User: The target is the ribonuclease P protein component from Pseudomonadota.

Target sequence: MGSGSHATKITRSETFGGLLKTRPVAKTDRLMLHALFEDTPPQFGILIPKRLAKRAVDRNTLKRLIRHACQDALGNYQGKFLVRLSKPVCAVGHSDRAAWWTELQQLFNDLSRRVPSQH

Starting nanobody, numbered sequentially: DVQLVESGGGLVQPGGSLRLSCAASGFTSSIKAEGWFRQAPGKEREFIGGIFISRGKTYYAVSVKGRFTISRDNSKNTLYLQMNSLRPEDTAVYYCAASRKGISVDERYYDYWGQGTLVTVSS

A model of the two together, with the target as the first chain:
């Protein structure tokens, strides 16, 4: 049984507004991570602009991958986190999922390298 | 009226140590976190680390992890930065900051700032 808090998804869009205005704490080619470290259990949001991923099926696939990556990575952090798509994508098919998962691992590795969590 | 005043800066040799202080006045229960930033000549202001006032949990930038320690004396309302194993690249003006929300790497998230104290690491 692992330790740490489970990250929960933020449902209120006004929470993202403040996070979007901050400098990313980590980034990859197509993803950015914004964070406010607070004395609260980890919560996360996902932003996939329609103009960058036009098909709903692709946005939903990315949201699922991002949700799982956040749940895996944020348990030892506190505060609010926002994962944002920052470049256009054409499609997210079955063959693309492994590459997206790798990029999500790179994103959270960048977070842990830049601002290591404390136990 | 919230005010932050840094002190303890100065000249130190590489490998040396220095402790900075940030005396706070006018803090209310709305202040949730404090942080340290630094700005080297010609560079943008850099997040060093932060501390939650309530529980004392800290976060550090990787560039200073293991060398710098943030602590707080709540009875004196004073924030400290202990800097060990100093390097020439640690030369900067060091700022303390306070936030009504939390710790962010983004300086714009902090509501109150000190005026800074200069640290020079040179032989």
């Amino acid at each position: 049984m692992g330790s740490g808090s489970h990250a929960t998804k933020i449902t209120r869009s006004e929470t993202f507004g403040g996070l979007l205005k901050t400098r990313p704490v980590a980034k990859t080619d197509r993803l950015m991570l914004h964070a406010l470290f607070e004395d609260t259990p980890p919560q996360f949001g996902i932003l996939i602009p329609k103009r960058l991923a036009k098909r709903a099926v692709d946005r939903n696939t990315l949201k699922r991958l991002i949700r799982h990556a956040c749940q895996d990575a944020l348990g030892n952090y506190q505060g609010k986190f926002l994962v944002r798509l920052s470049k256009p994508v054409c499609a997210v098919g079955h063959s693309d999922r492994a590459a997206w998962w790798t990029e999500l691992q790179q994103l959270f590795n960048d977070l842990s390298r830049r601002v290591p969590s404390q136990h | 009226d919230v005010q932050l005043v840094e002190s303890g800066g100065g000249l130190v040799q590489p490998g040396g140590s220095l402790r900075l202080s940030c005396a706070a006045s006018g803090f209310t229960s709305s202040i949730k976190a404090e942080g340290w930033f630094r700005q080297a000549p010609g560079k943008e202001r850099e997040f060093i680390g932060g501390i939650f006032i309530s529980r004392g949990k800290t976060y550090y930038a990787v560039s200073v992890k293991g060398r710098f320690t943030i602590s707080r004396d709540n009875s004196k309302n004073t924030l400290y930065l202990q800097m060990n194993s100093l390097r020439p690249e640690d030369t900067a003006v060091y700022y303390c900051a306070a936030s009504r929300k939390g710790i962010s790497v983004d300086e714009r998230y902090y509501d109150y700032w000190g005026q800074g104290t200069l640290v020079t690491v040179s032989s």

Model: All structures and binding effects here are computational predictions, with no experimental measurements behind them.

User: The first round makes two mutations in the nanobody, S54->M in CDR2 and V105->S in CDR3. What happens?

Model: The pair is predicted to diminish binding, so the starting design remains the reference. There, S54 hydrogen-bonds to target D39, and V105 rests against target V25. The variant cannot be placed reliably. Losing either the hydroxyl at 54 or the hydrophobic group at 105 could be responsible.

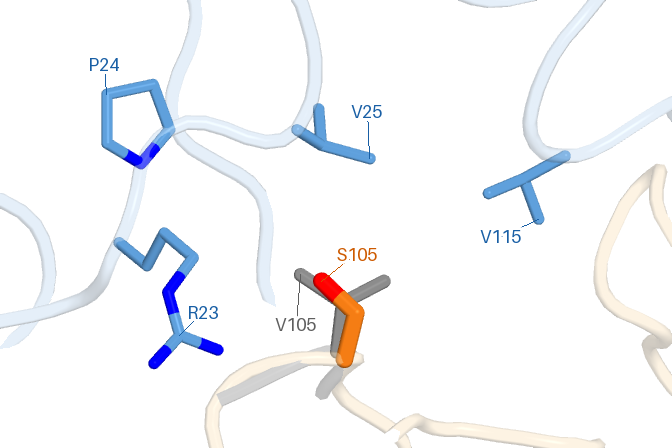
V105->S is overlaid on the reference pose near target V25 and V115, with the old side chain gray, the new one orange and target residues blue. In every panel, a dashed line is a polar contact in that particular model; the text goes by what most predictions agree on, which may be fewer bonds.

User: What about Y59->P in CDR2 with I103->L in CDR3?

Model: The predicted effect is negative. Binder Y59 lies against target F37, Y77 and V115 and hydrogen-bonds to the Q78 backbone. Binder I103 also touches target F37, and their backbones share a hydrogen bond. The new contacts are uncertain. Proline removes the ring and constrains the backbone, but its effect cannot be separated from that of leucine.

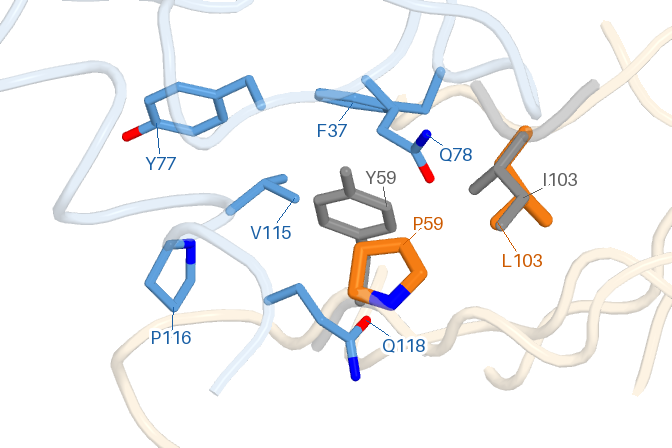
Y59->P and I103->L are shown with target F37, Y77, Q78 and V115.

User: How does R108->Q in CDR3 compare?

Model: Predicted binding is essentially unchanged, and the reference keeps R108. This arginine donates a hydrogen bond to the backbone of target K21. Glutamine can also be a donor, though the model is too uncertain to show whether it takes over.

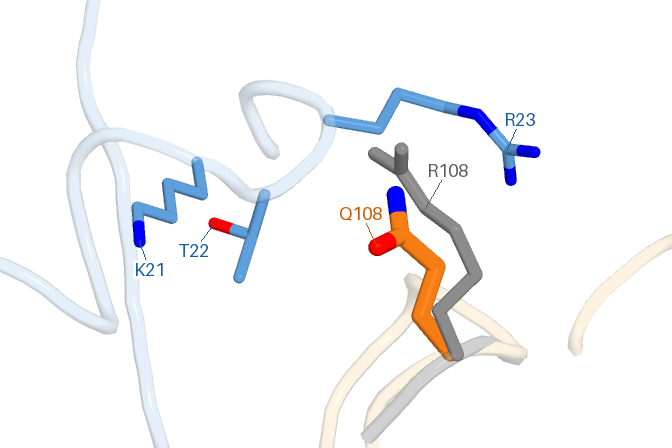
R108->Q appears beside target K21, T22 and R23.

User: And K57->N together with Y59->G, both in CDR2?

Model: These mutations are expected to hurt. Binder K57 leans on target Q118 and hydrogen-bonds to its backbone. Asparagine has a shorter reach, while glycine removes the whole side chain that meets target F37, Y77 and V115. No dependable pose emerges, so lost packing is only a plausible explanation.

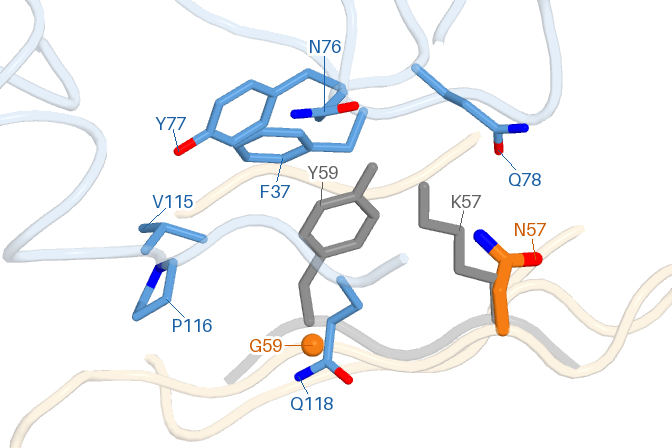
K57->N and Y59->G are overlaid on the reference pose near target F37, Y77, V115 and Q118.

User: What does Y59->H do alone?

Model: It is predicted to diminish binding. Histidine keeps a ring, but one that is smaller and more polar than tyrosine's. Its placement is unresolved, though it probably suits the hydrophobic patch around target F37 and V115 less well.

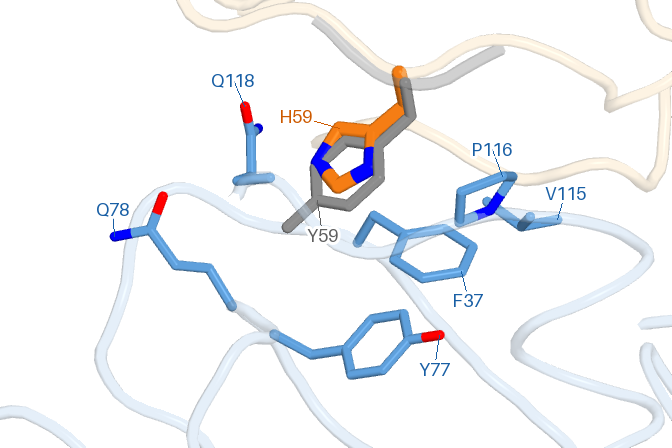
Y59->H is drawn among target F37, Y77, Q78 and V115.

User: How does S104->G in CDR3 fare?

Model: The predicted effect is negative. Binder S104 only grazes target T22, A35 and L36, and the variant has no trustworthy pose, so contacts do not explain the result. Glycine may loosen the loop beside binder I103.

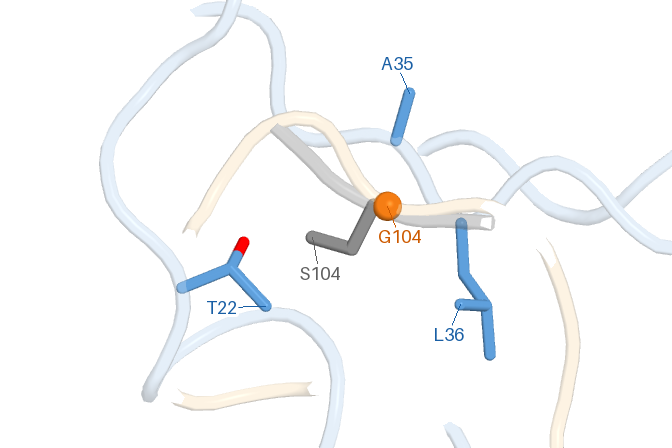
S104->G is shown near target T22, A35 and L36.

User: Suppose CDR3 takes G102->Y and I103->A.

Model: That combination is expected to hurt. Binder G102 makes only slight contact with target L36, F37 and E38. Tyrosine may be hard to accommodate there, and alanine trims the side chain that I103 sets against target F37. With both mutations present and no reliable structure, either could be the cause.

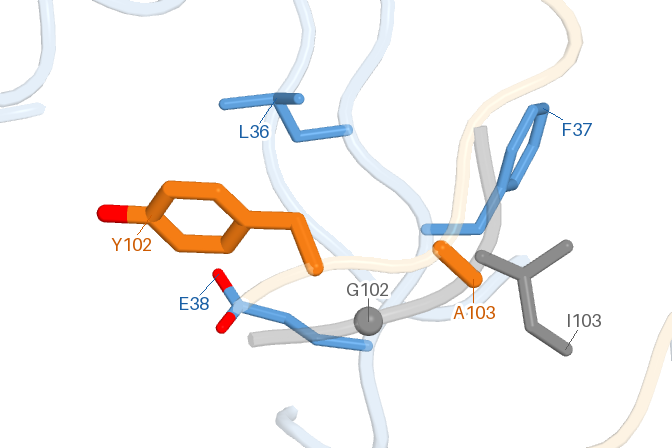
G102->Y and I103->A appear alongside target L36, F37 and E38.

User: What is the outcome for Y59->W?

Model: Tryptophan is predicted to diminish binding. Its contacts cannot be assigned, but the larger ring system may fit poorly among target F37, Y77 and V115, and it lacks tyrosine's hydroxyl. An aromatic ring alone does not seem to satisfy this position.

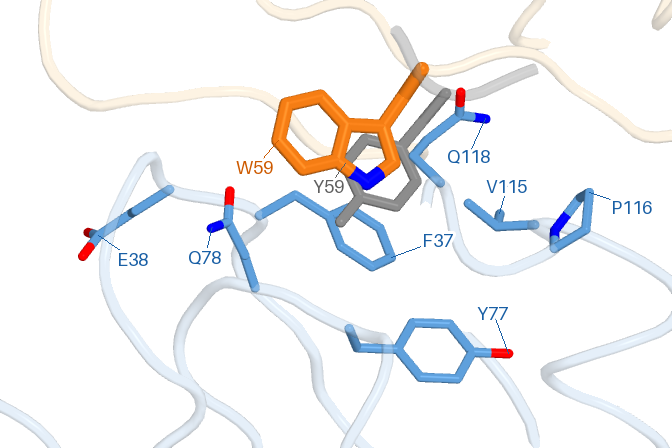
Y59->W is shown with target F37, Y77, Q78 and V115.

User: How about K57->L with Y59->L?

Model: The predicted effect is neutral, so the starting design is still the reference. Binder L57 stays against target Q118 without the backbone hydrogen bond. Binder L59 keeps target F37 and V115 and adds Q118, but gives up Y77 and the bond to Q78. Binder I103 also loses its packing against target F37. Hydrophobic contact may compensate for these losses, although neither leucine is assessed alone.

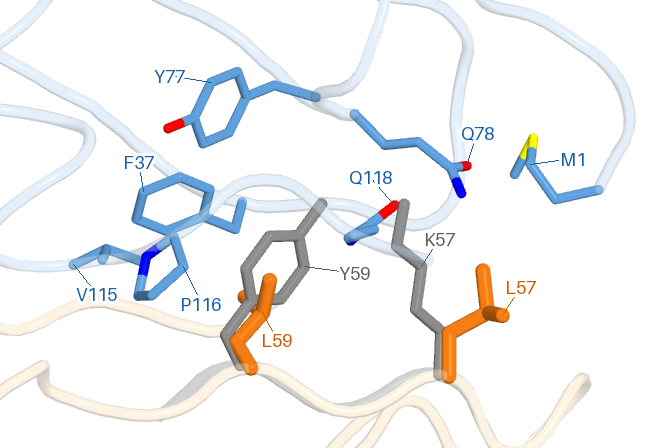
K57->L and Y59->L are drawn near target F37, Y77, V115 and Q118.

User: What does F52->L in CDR2 do?

Model: It is predicted to boost binding, and this variant becomes the reference. Binder F52 contacts target F37, E38 and D39, whereas L52 retains E38 and D39. Binder R55 also stops packing against target D39. These losses do not explain a gain, but a smaller side chain may sit more comfortably where the target's strand runs into a loop.

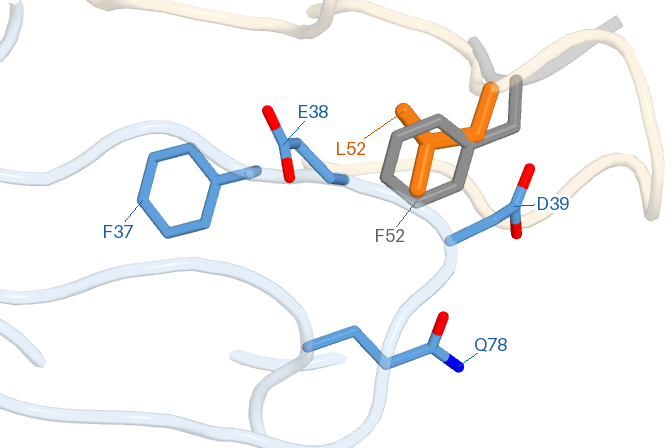
F52->L is shown beside target F37, E38 and D39.

User: With L52 in place, what follows from D106->Y in CDR3?

Model: The predicted effect is strongly negative. Binder D106 nestles against target T22 and R23 and hydrogen-bonds to the R23 backbone. The tyrosine variant has no convincing placement. A small acidic group likely suits this arginine-bearing loop much better than a bulky neutral ring.

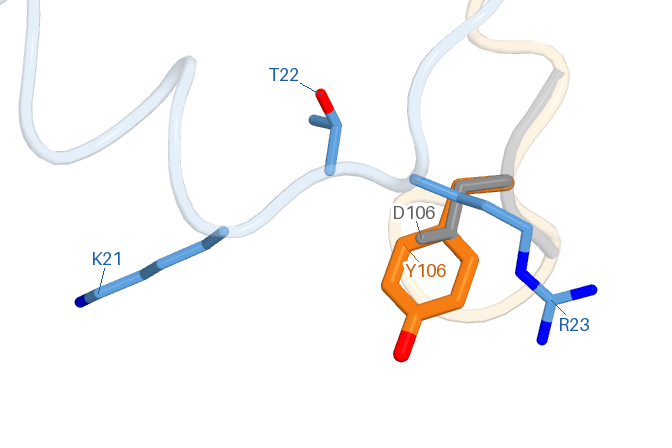
D106->Y appears with target K21, T22 and R23.

User: And a round combining S54->G and G102->N?

Model: It is expected to hurt badly. In this reference, binder S54 only brushes target D39, and G102 remains at the edge of target L36, F37 and E38. Such light contacts do not account for the drop, and the new ones are unknown. Adding one glycine and removing another could alter the shapes these loops prefer.

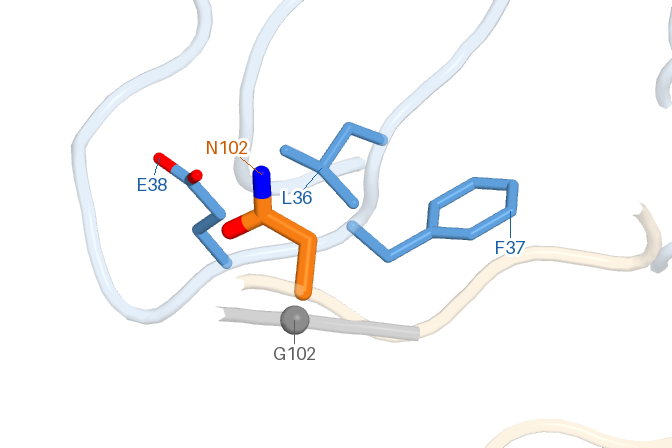
G102->N is overlaid on the reference pose beside target L36, F37 and E38.

User: What happens with V105->L in CDR3?

Model: This mutation is expected to help, and it joins L52 in the reference. Leucine keeps valine's contact with target V25 and also reaches V115, so its extra length appears to bridge two hydrophobic residues. Elsewhere, binder K57 gains packing against target Q118 as binder Y60 loses it.

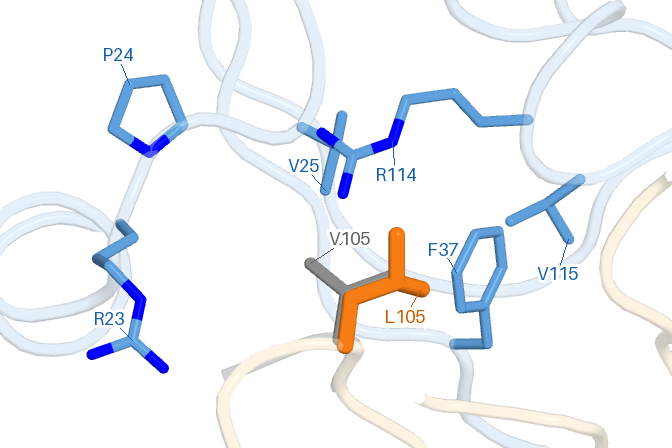
V105->L is drawn with target V25, F37, R114 and V115.

User: How does Y59->K compare with that reference?

Model: It is predicted to diminish binding sharply. Binder Y59 still covers target F37, Y77 and V115 and bonds to the Q78 backbone in the reference. The lysine's position is uncertain, but bringing a charge into that hydrophobic patch would probably be costly.

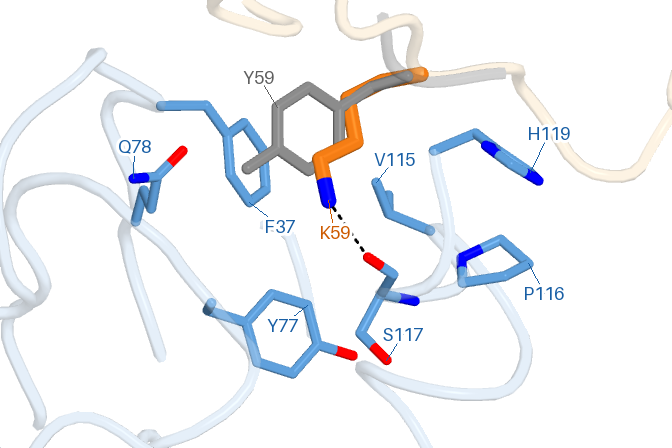
Y59->K is shown among target F37, Y77, Q78 and V115.

User: What about S54->R in CDR2 with Y109->V in CDR3?

Model: The predicted effect is strongly positive, and both mutations enter the reference. Like the serine, R54 hardly meets target D39, while V109 only skims target T22 and L36, where Y109 sits closely. Binder K101 now packs against target L36. Binder K57 moves its hydrogen bond from the backbone of target N76 to that of S117 and loses its packing on Q118. Binder E107 also loses a salt bridge to target R23. The gain may come from this wider rearrangement, but the contacts give no clear cause, and neither mutation can take the credit alone.

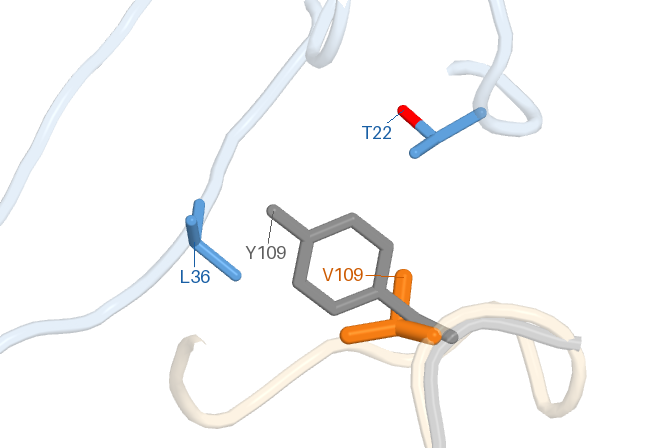
Y109->V appears next to target T22 and L36.

User: What is predicted for D106->H?

Model: It is expected to hurt greatly, so D106 stays. Histidine preserves the packing on target T22 and R23 and the hydrogen bond to the R23 backbone, but loses the salt bridge that aspartate makes with R23 in this reference. Binder R108 also loses its bond to the target K21 backbone. Together with D106->Y, this suggests that negative charge matters here.

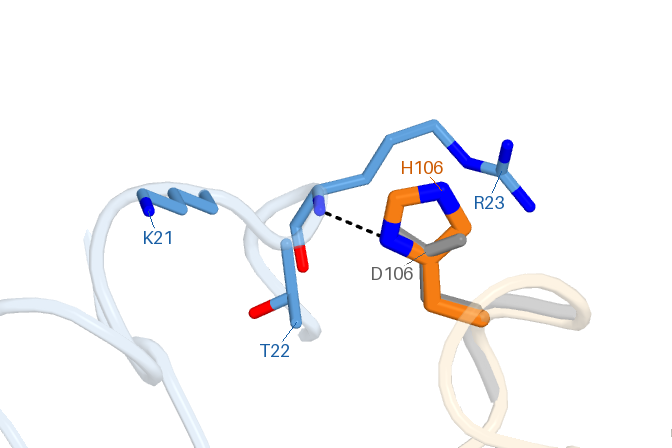
D106->H is shown beside target K21, T22 and R23.

User: Which design ranks highest overall?

Model: The one carrying F52->L, S54->R, V105->L and Y109->V, which together are predicted to boost binding greatly over the start. Its interface is modelled with confidence.

Its sequence: DVQLVESGGGLVQPGGSLRLSCAASGFTSSIKAEGWFRQAPGKEREFIGGILIRRGKTYYAVSVKGRFTISRDNSKNTLYLQMNSLRPEDTAVYYCAASRKGISLDERVYDYWGQGTLVTVSS

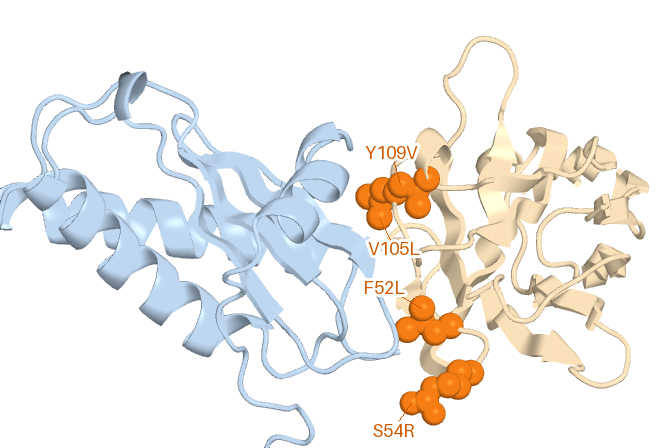
The whole final complex shows the target in pale blue and the binder in pale orange, with side chains that differ from the start as orange spheres.

User: What does this target want from a binder?

Model: The predictions favor hydrophobic coverage of target F37, V25 and V115. In the final model, binder L52, Y59 and I103 all touch F37, while L105 spans V25 and V115. Leucine is preferred to phenylalanine at 52 and to valine at 105. Position 59 seems to need a moderately sized, largely hydrophobic side chain: tyrosine fits, and leucine is tolerated alongside L57.

Around this patch, the models favor aspartate at 106 facing target R23. They also show backbone hydrogen bonds pairing binder I103 with target F37, and framework V62 with target R114. Binder R54 and V109 are favored as a pair, and 108 tolerates glutamine.

The predictions argue against histidine, tryptophan or lysine at 59, tyrosine or histidine at 106, and glycine at 104. Every combination that alters G102 or I103 is also expected to hurt, so that stretch of CDR3 is best kept intact, even where its contacts look slight.